Biochemist: The target is the oligosaccharide biosynthesis protein Alg14 from Salinicola: MRALLVASFGGHLVQLERIAAHLSLGSTVWVTTRPASMDQPHHVITDFNKTTLWRAGRCAVDIQRILRHERCDAAISTGAAPGLLCLALARLGGSYTIWIDSVANVRRLSLSGRLATWLCHETLTQWPEVAASHRRVSYLGSVL

The starting nanobody, numbered sequentially along its chain, is: EVQLVESGGGLVQAGGSLRLSCVASGISFLTGALAWYRQPPGNERDWVATIVPRVTFYADSVKGRFTVSRDNAKNTLYLQMNSLEPEDTATYYCWDNKNKIWGQGTLVTVSS

A model of the two together, with the target as the first chain:
């Protein structure tokens, strides 16, 4: 199995790196919003957020190029908006998509996490309270 | 009507192996996240592993020793436990996140 791991630079990437250490995956491809030093194949995509939504088109073009080249069976993201966009496009291309919501969202899902419950196959949280309050959200356990 | 029933627990010596089963009735395991938890005597219920389609997550304390699998035709979730240690002693529960249902538990005792 080949998996695409996508995260915005910073805390989202740190969380995804830690989670990936607990996964049994065959091969991995990393996608980040800034250059990072990695032993595995790695791509950089255009960053954007709520105030820079006009960049989302370029981000989508970057993502589609990567998805055609890498042909992953699964895609996993801890955020943020570029990660969610990547998962949405990956799902349309036939990948199994998993959103892991940030540990910072202790009481309720982020906006991206709420959207992920509709856009992704699985939405996971590390907080039992969040999982209990959303039928579409599963408790991952204490990975971090 | 809707139940999860764990089985396969028992007494085993350290270094031994056990295979737990969780059989669902009244529901299907085809979709969603399934998990194993354990409750050591006198302690809180701890997460062991979560399986979603194509991906499995393990707690650090069990990674490399425990393996989760499922058989959708038998509507059964499995936990293969190898290299058991006394600290693995607990009541083991399965969890179906989609339906928010716990099983009744099966006791595993690992003697030194």
């Amino acid at each position: 199995m080949r998996a695409l791991l996508v995260a915005s630079f910073g805390g989202h990437l740190v969380q995804l790196e830690r989670i990936a250490a607990h996964l049994s995956l065959g091969s991995t491809v990393w996608v980040t919003t800034r250059p990072a030093s990695m032993d595995q194949p790695h791509h950089v995509i255009t960053d954007f957020n709520k105030t820079t939504l006009w960049r989302a088109g370029r981000c989508a073009v970057d993502i589609q190029r990567i998805l055609r080249h890498e042909r992953c069976d699964a895609a996993i993201s801890t955020g943020a908006a570029p990660g969610l966009l990547c998962l949405a496009l990956a799902r349309l291309g036939g990948s199994y998509t998993i959103w892991i919501d940030s540990v910072a969202n202790v009481r309720r899902l982020s906006l991206s996490g709420r959207l992920a419950t509709w856009l992704c196959h699985e939405t996971l949280t590390q907080w039992p309270e969040v999982a209990a309050s959303h039928r579409r959200v599963s408790y991952l356990g204490s990975v971090l | 009507e809707v139940q999860l029933v764990e089985s396969g627990g028992g007494l085993v010596q350290a270094g031994g192996s056990l295979r737990l089963s969780c059989v669902a009735s009244g529901i299907s395991f085809l979709t969603g996240a399934l998990a194993w938890y354990r409750q050591p005597p006198g302690n809180e219920r701890d997460w062991v592993a979560t399986i979603v389609p194509r991906v499995t997550f393990y707690a650090d304390s069990v990674k490399g020793r425990f393996t989760v699998s499922r058989d959708n035709a038998k509507n059964t979730l499995y936990l293969q436990m190898n290299s058991l240690e006394p600290e693995d002693t607990a009541t083991y529960y399965c969890w179906d996140n989609k339906n928010k249902i716990w099983g009744q538990g099966t006791l595993v005792t690992v003697s030194s």

Structural biologist: All the structures and binding outcomes we discuss are computed predictions rather than measurements.

Biochemist: Is T31N predicted to be harmful or helpful?

Structural biologist: Neither, apparently. The binder's Thr31, in CDR1, has no consistent contact with the target, and neither does asparagine. A hydrogen bond from binder Thr50 to the backbone of target Leu140 disappears, at no evident cost. The starting sequence remains the working design.

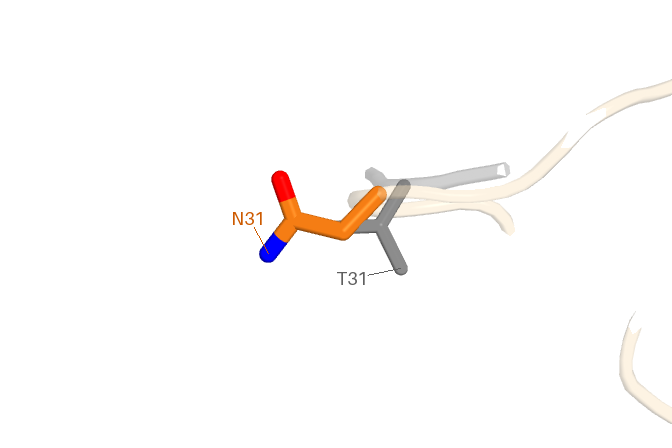
T31N, with no target residue near enough to draw; close-ups show the old side chain in gray, the new one in orange and target residues in blue. The close-ups each come from a single predicted structure, whose polar contacts are dashed; the description keeps to bonds found in a majority of the models.

Biochemist: Is the F57W variant an improvement over the working design?

Structural biologist: No, it's predicted to be on par. Phe57, in CDR2, lies against a hydrophobic patch of the target: Ile19, Leu23, Ile100, Leu124 and Leu140. Tryptophan keeps the leucines, loses the isoleucines and hydrogen-bonds to the Leu140 backbone. Meanwhile, binder Trp47 and Thr50 lose their bonds to that backbone, so gains and losses may cancel. The mutation is not kept.

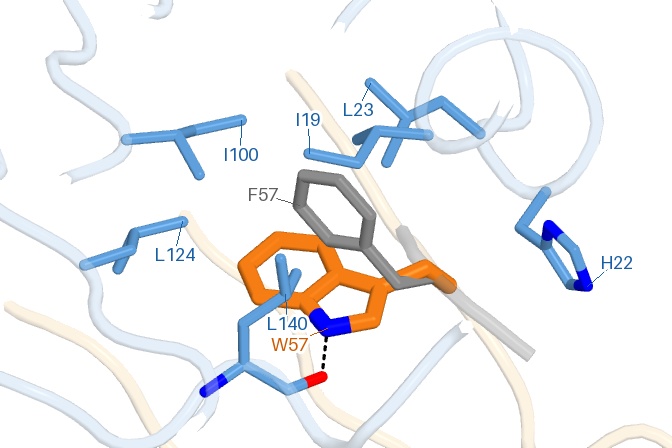
F57W beside target Ile19, Leu23, Ile100, Leu124 and Leu140.

Biochemist: Is F57W together with N97Q an upgrade?

Structural biologist: Yes, a large predicted upgrade. Trp57 makes the same contacts as before. In CDR3, Asn97 hydrogen-bonds to target Ser138 and the Val137 backbone. The longer glutamine keeps the backbone bond and lies against both residues, though the Ser138 bond drops out in this model. Elsewhere, the backbone of binder Ala33 gains a bond to target Glu122, and binder Val55 reaches target Leu23 and Leu25.

Since F57W alone changes little, adding glutamine makes the difference, perhaps through its reach, although it may need the tryptophan alongside. Both mutations enter the working design.

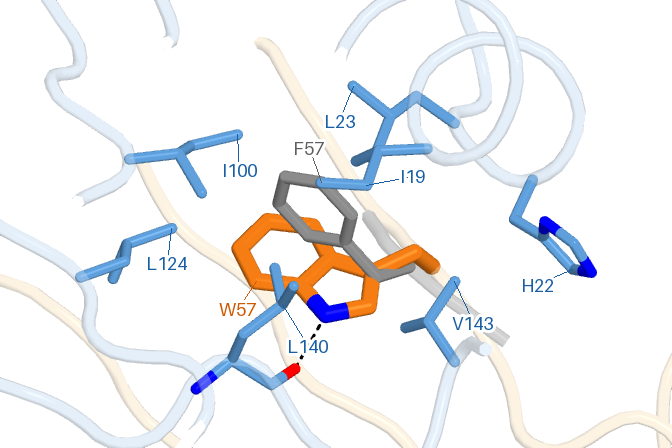
F57W, one of this round's mutations, among target Ile19, Leu23, Ile100, Leu124 and Leu140.

Biochemist: What verdict would you give P53L?

Structural biologist: Strongly unfavourable; predicted binding falls a long way. Pro53, in CDR2, rests against Tyr96 on a target strand. With leucine, the binder cannot be placed reliably, so there are no new contacts to read. My inference is that proline's compact ring suits the tyrosine while holding the loop in shape. Proline stays.

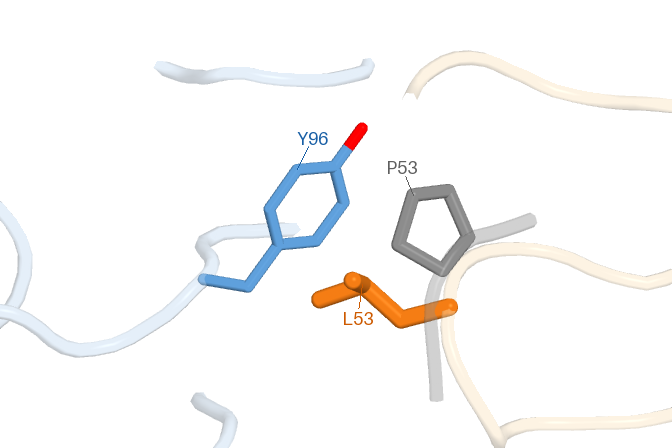
P53L next to target Tyr96.

Biochemist: Is Y58F predicted to give the better binder?

Structural biologist: No, it's predicted worse. Tyr58, in CDR2, only grazes target His22, and phenylalanine, which lacks the hydroxyl, makes no lasting contact. So small a change in contacts doesn't really explain the decline. We keep tyrosine.

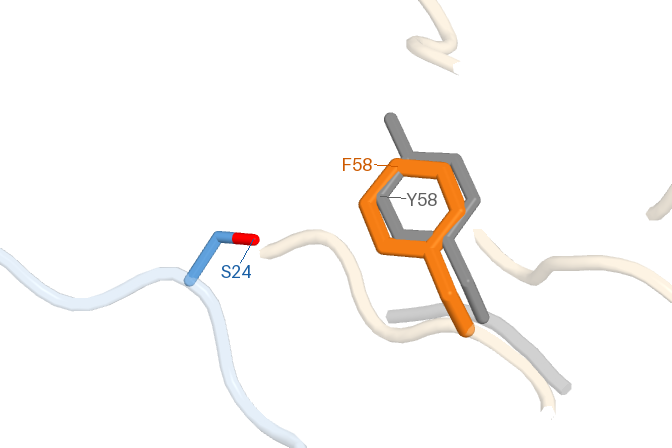
Y58F near target Ser24.

Biochemist: Do V55L and W57A together help or harm?

Structural biologist: They harm a great deal, by the prediction. Binder Val55 touches target Leu23, Leu25 and Ile98, and leucine loses Leu25. Alanine at 57 retains only the contact with target Leu140, giving up Leu23, Leu124 and the backbone hydrogen bond. Removing a large ring from a hydrophobic patch is a plausible cause, but the two effects aren't separated. Neither mutation is kept.

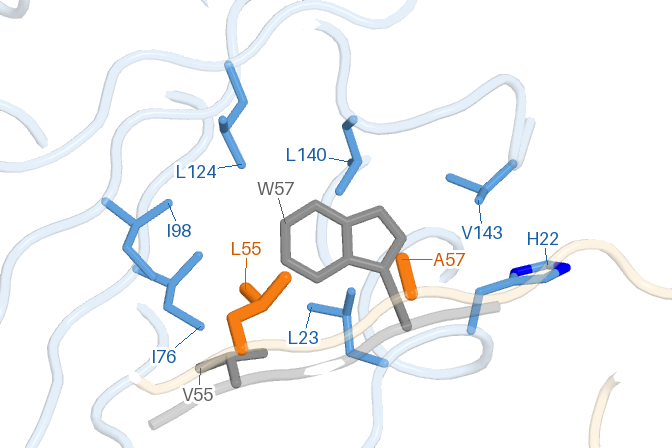
V55L and W57A with target Leu23, Ile98, Leu124 and Leu140.

Biochemist: Does Q97W improve on the working design?

Structural biologist: No, it's a big step backward in predicted binding. Tryptophan touches target Ala131, Ser138 and Tyr139, but loses glutamine's hydrogen bond to the Val137 backbone. The binder's Ala33 bond to target Glu122 goes too, as does the contact of binder Lys100 with target Arg135. This target loop seems to suit a slim, flexible amide better than a bulky ring. Glutamine stays.

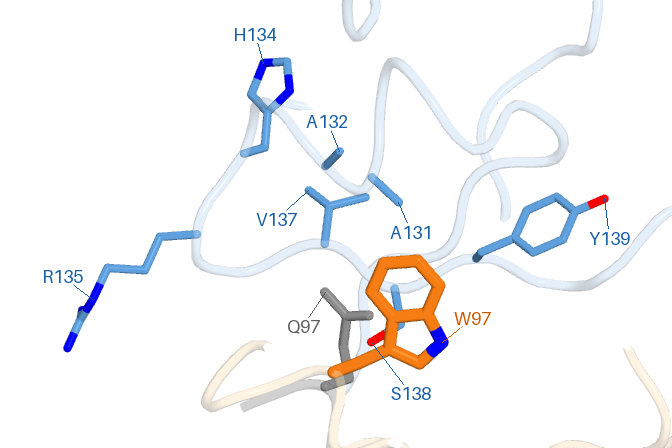
Q97W beside target Ala131, Val137, Ser138 and Tyr139.

Biochemist: Would R54N be an upgrade?

Structural biologist: No, the prediction is a downgrade. Arg54, in CDR2, forms a salt bridge with target Asp73. Asparagine is shorter and uncharged, and touches target Met1 instead. Losing the charge pair probably accounts for the drop, and we keep arginine.

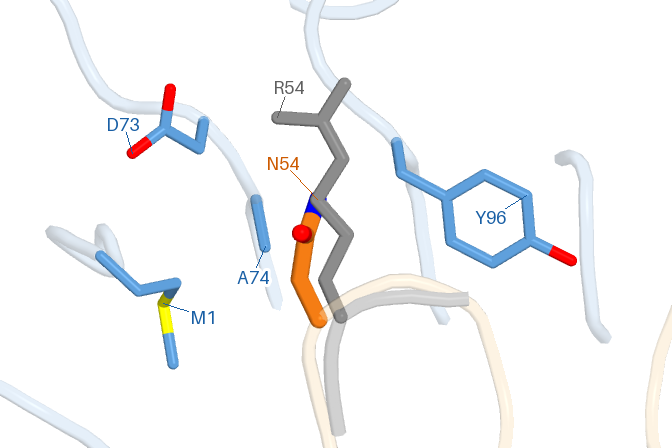
R54N with target Met1, Asp73, Ala74 and Tyr96.

Biochemist: What is the verdict on V52L?

Structural biologist: Very unfavourable; computed binding goes down sharply. Val52, in CDR2, sits against target Tyr96 and Glu122, both on strands. The leucine variant yields no trustworthy arrangement of the complex. Both side chains are hydrophobic, so I suspect shape: a short, beta-branched residue may fit where a longer one crowds. Valine stays.

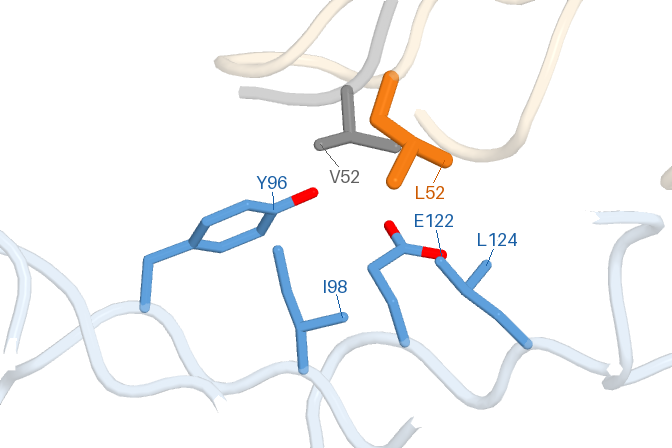
V52L among target Tyr96, Ile98, Glu122 and Leu124.

Biochemist: Does A33F come out as the better binder?

Structural biologist: Yes, it's predicted better. Ala33, in CDR1, meets the target through a backbone hydrogen bond to Glu122. Phenylalanine trades that for contact with Glu122, Leu124 and Ser138. The ring probably covers surface that alanine leaves open, beside the patch under binder Trp57. Binder Lys100 also shifts its backbone partners from target Ala131 and His134 to Arg135. Phe33 joins the working design.

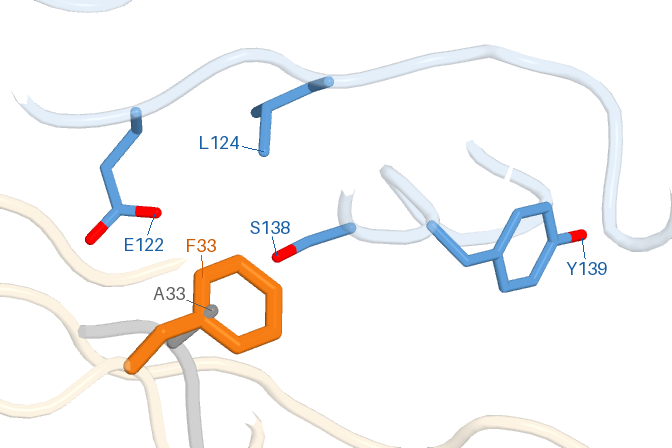
A33F against target Glu122, Leu124, Ser138 and Tyr139.

Biochemist: Is T31N with P53H harmful or helpful?

Structural biologist: Harmful, the prediction suggests. Binder residue 31 just brushes target Tyr96 as either threonine or asparagine, and histidine at 53 lies against that tyrosine as proline does. Binder Lys98 gains a salt bridge with target Glu122, but binder Thr56 loses a backbone hydrogen bond to target Ser24, and Lys100 loses its bond to target Arg135. This round can't apportion the blame, and neither mutation is kept.

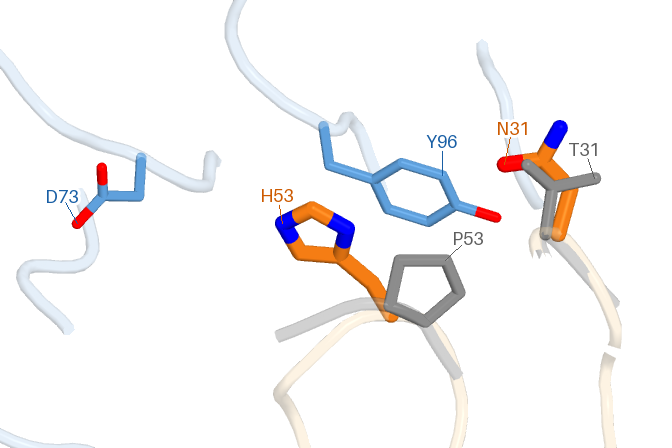
P53H and T31N with target Asp73 and Tyr96.

Biochemist: Is P53H by itself an improvement?

Structural biologist: No, it's a predicted step backward. Histidine still meets target Tyr96, yet the backbone bond from binder Thr56 to target Ser24 is again missing. Taken with the leucine result, this suggests that proline does more than touch the tyrosine, perhaps setting the shape of CDR2. It stays.

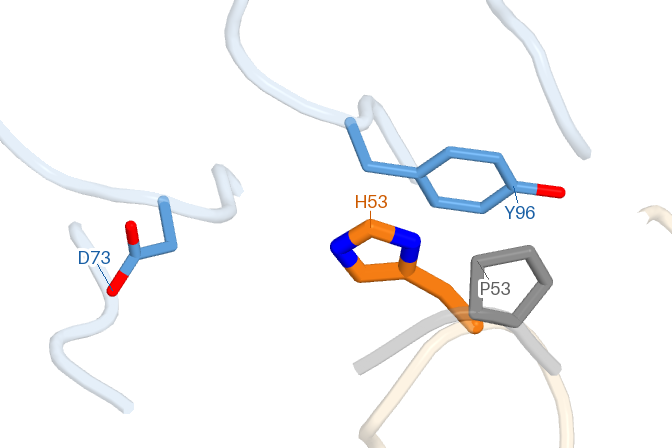
P53H beside target Asp73 and Tyr96.

Biochemist: Is T31N alone an upgrade on the present working design?

Structural biologist: No, it's a downgrade in the prediction. Threonine's faint contact with target Tyr96 vanishes. The Thr56 backbone bond to target Ser24 and the Lys100 bond to target Arg135 go too, although binder Arg54, Val55 and Lys63 gain contacts. This mutation is neutral in the starting sequence, so its effect may depend on the surrounding design; its own contacts explain little. Threonine stays.

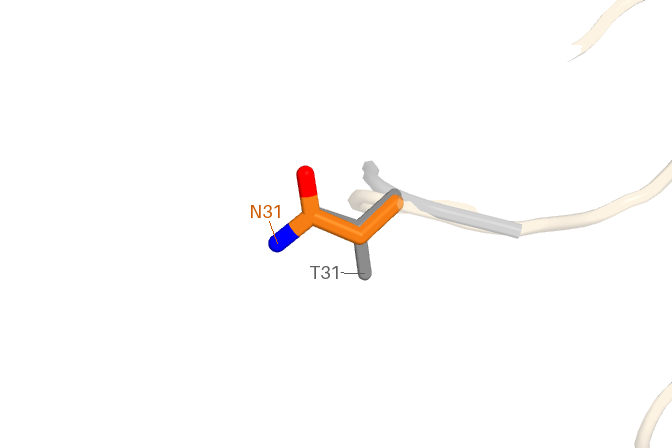
T31N, with no target residue close enough to be shown.

Biochemist: What verdict would you give T56P plus Q97N?

Structural biologist: Unfavourable; predicted binding drops steeply. Thr56, in CDR2, hydrogen-bonds to target Ser24 through both backbone and side chain, while binder Gln97 now bonds to target Ser138 as well as the Val137 backbone. The variant has no dependable placement on the target. Proline lacks both a hydroxyl and a backbone NH, and asparagine shortens the reach at 97, so either could be responsible. Both are set aside.

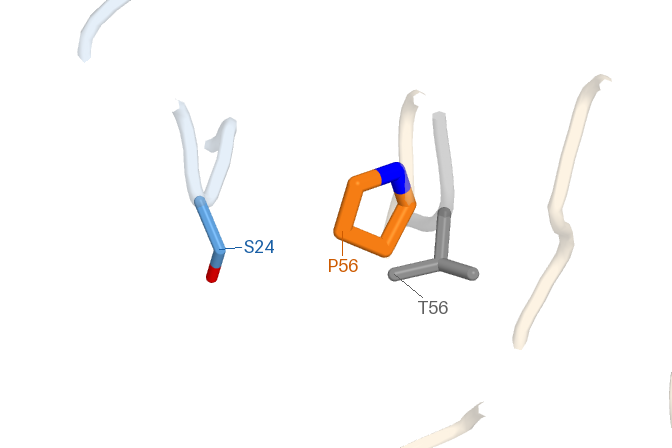
T56P, one of this round's mutations, next to target Ser24.

Biochemist: Is the variant with F33L and W57F the better binder?

Structural biologist: No, it's predicted much worse. Leucine at 33 only skims target Glu122, Leu124 and Ser138. Phenylalanine at 57 regains target Ile19 and Ile100 but lacks the bond to the Leu140 backbone, and neighbouring binder Thr56 loses hydrogen bonds to target Ser24. The two aromatics perform alike at 57 in the starting sequence, so I can't simply blame W57F, and F33L isn't isolated either. The working design is unchanged.

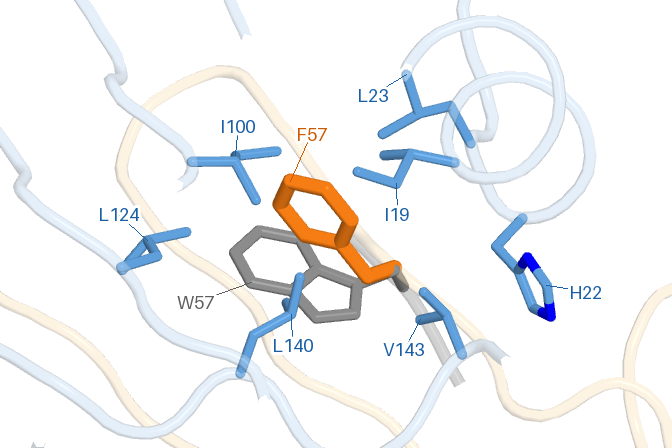
W57F, one of this round's mutations, among target Ile19, Leu23, Ile100, Leu124 and Leu140.

Biochemist: Are F33S and V55P together harmful or helpful?

Structural biologist: Very harmful, going by the prediction. The binder's Phe33 covers target Glu122, Leu124 and Ser138, and its Val55 contacts target Leu23 and Leu25. With both replaced, no convincing complex emerges. Serine removes the ring and proline may distort CDR2, but their shares are unknown. Neither is carried forward.

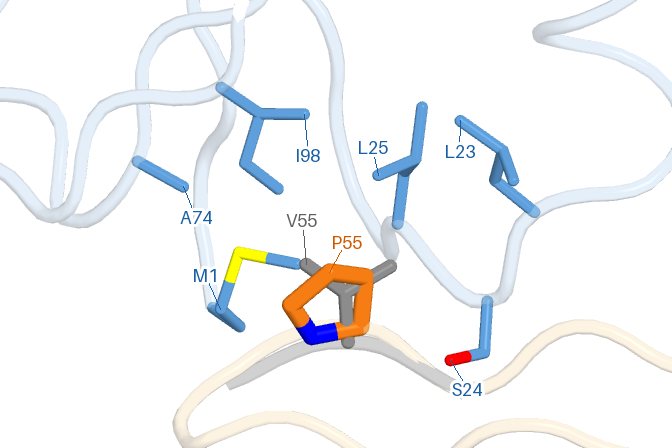
V55P, laid onto the working design's pose, with target Leu23, Ser24, Leu25 and Ile98.

Biochemist: Which design is best overall?

Structural biologist: The one carrying A33F, F57W and N97Q. It is predicted to bind far better than the start, with moderate confidence in the modelled interface. Its sequence is: EVQLVESGGGLVQAGGSLRLSCVASGISFLTGFLAWYRQPPGNERDWVATIVPRVTWYADSVKGRFTVSRDNAKNTLYLQMNSLEPEDTATYYCWDQKNKIWGQGTLVTVSS

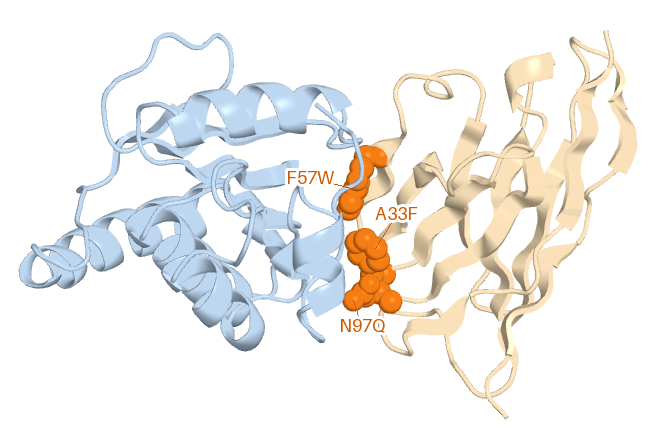
The whole final complex, with the target pale blue, the binder pale orange and the side chains that differ from the start as orange spheres.

Biochemist: So what does this target want from a binder?

Structural biologist: The predictions favor aromatic cover over the region around target Leu124. That means phenylalanine at binder position 33, and a large ring at 57, where tryptophan contacts target Leu23, Leu124 and Leu140 and bonds to the Leu140 backbone. With that tryptophan, they favor glutamine at 97, hydrogen-bonding to target Val137 and Ser138.

CDR2 carries much of the rest: compact Val52 and Pro53 against target Tyr96, positively charged Arg54 opposite target Asp73, hydrophobic Val55 by target Leu23 and Leu25, and Thr56 bonding to target Ser24. Around these, binder Trp47 covers target Gly141 to Val143, while binder Asp60, Lys63 and Lys100 bond to target His22, Ala21 and Arg135, respectively, though none of those positions is varied.

The predictions argue against extra bulk at 52 or 53, tryptophan at 97 and loss of the charge at 54. They also favor keeping Thr31 and Tyr58, despite their scant contacts. Smaller residues at 33 or 57 and proline at 55 or 56 look risky too, although in these rounds that evidence comes from paired mutations.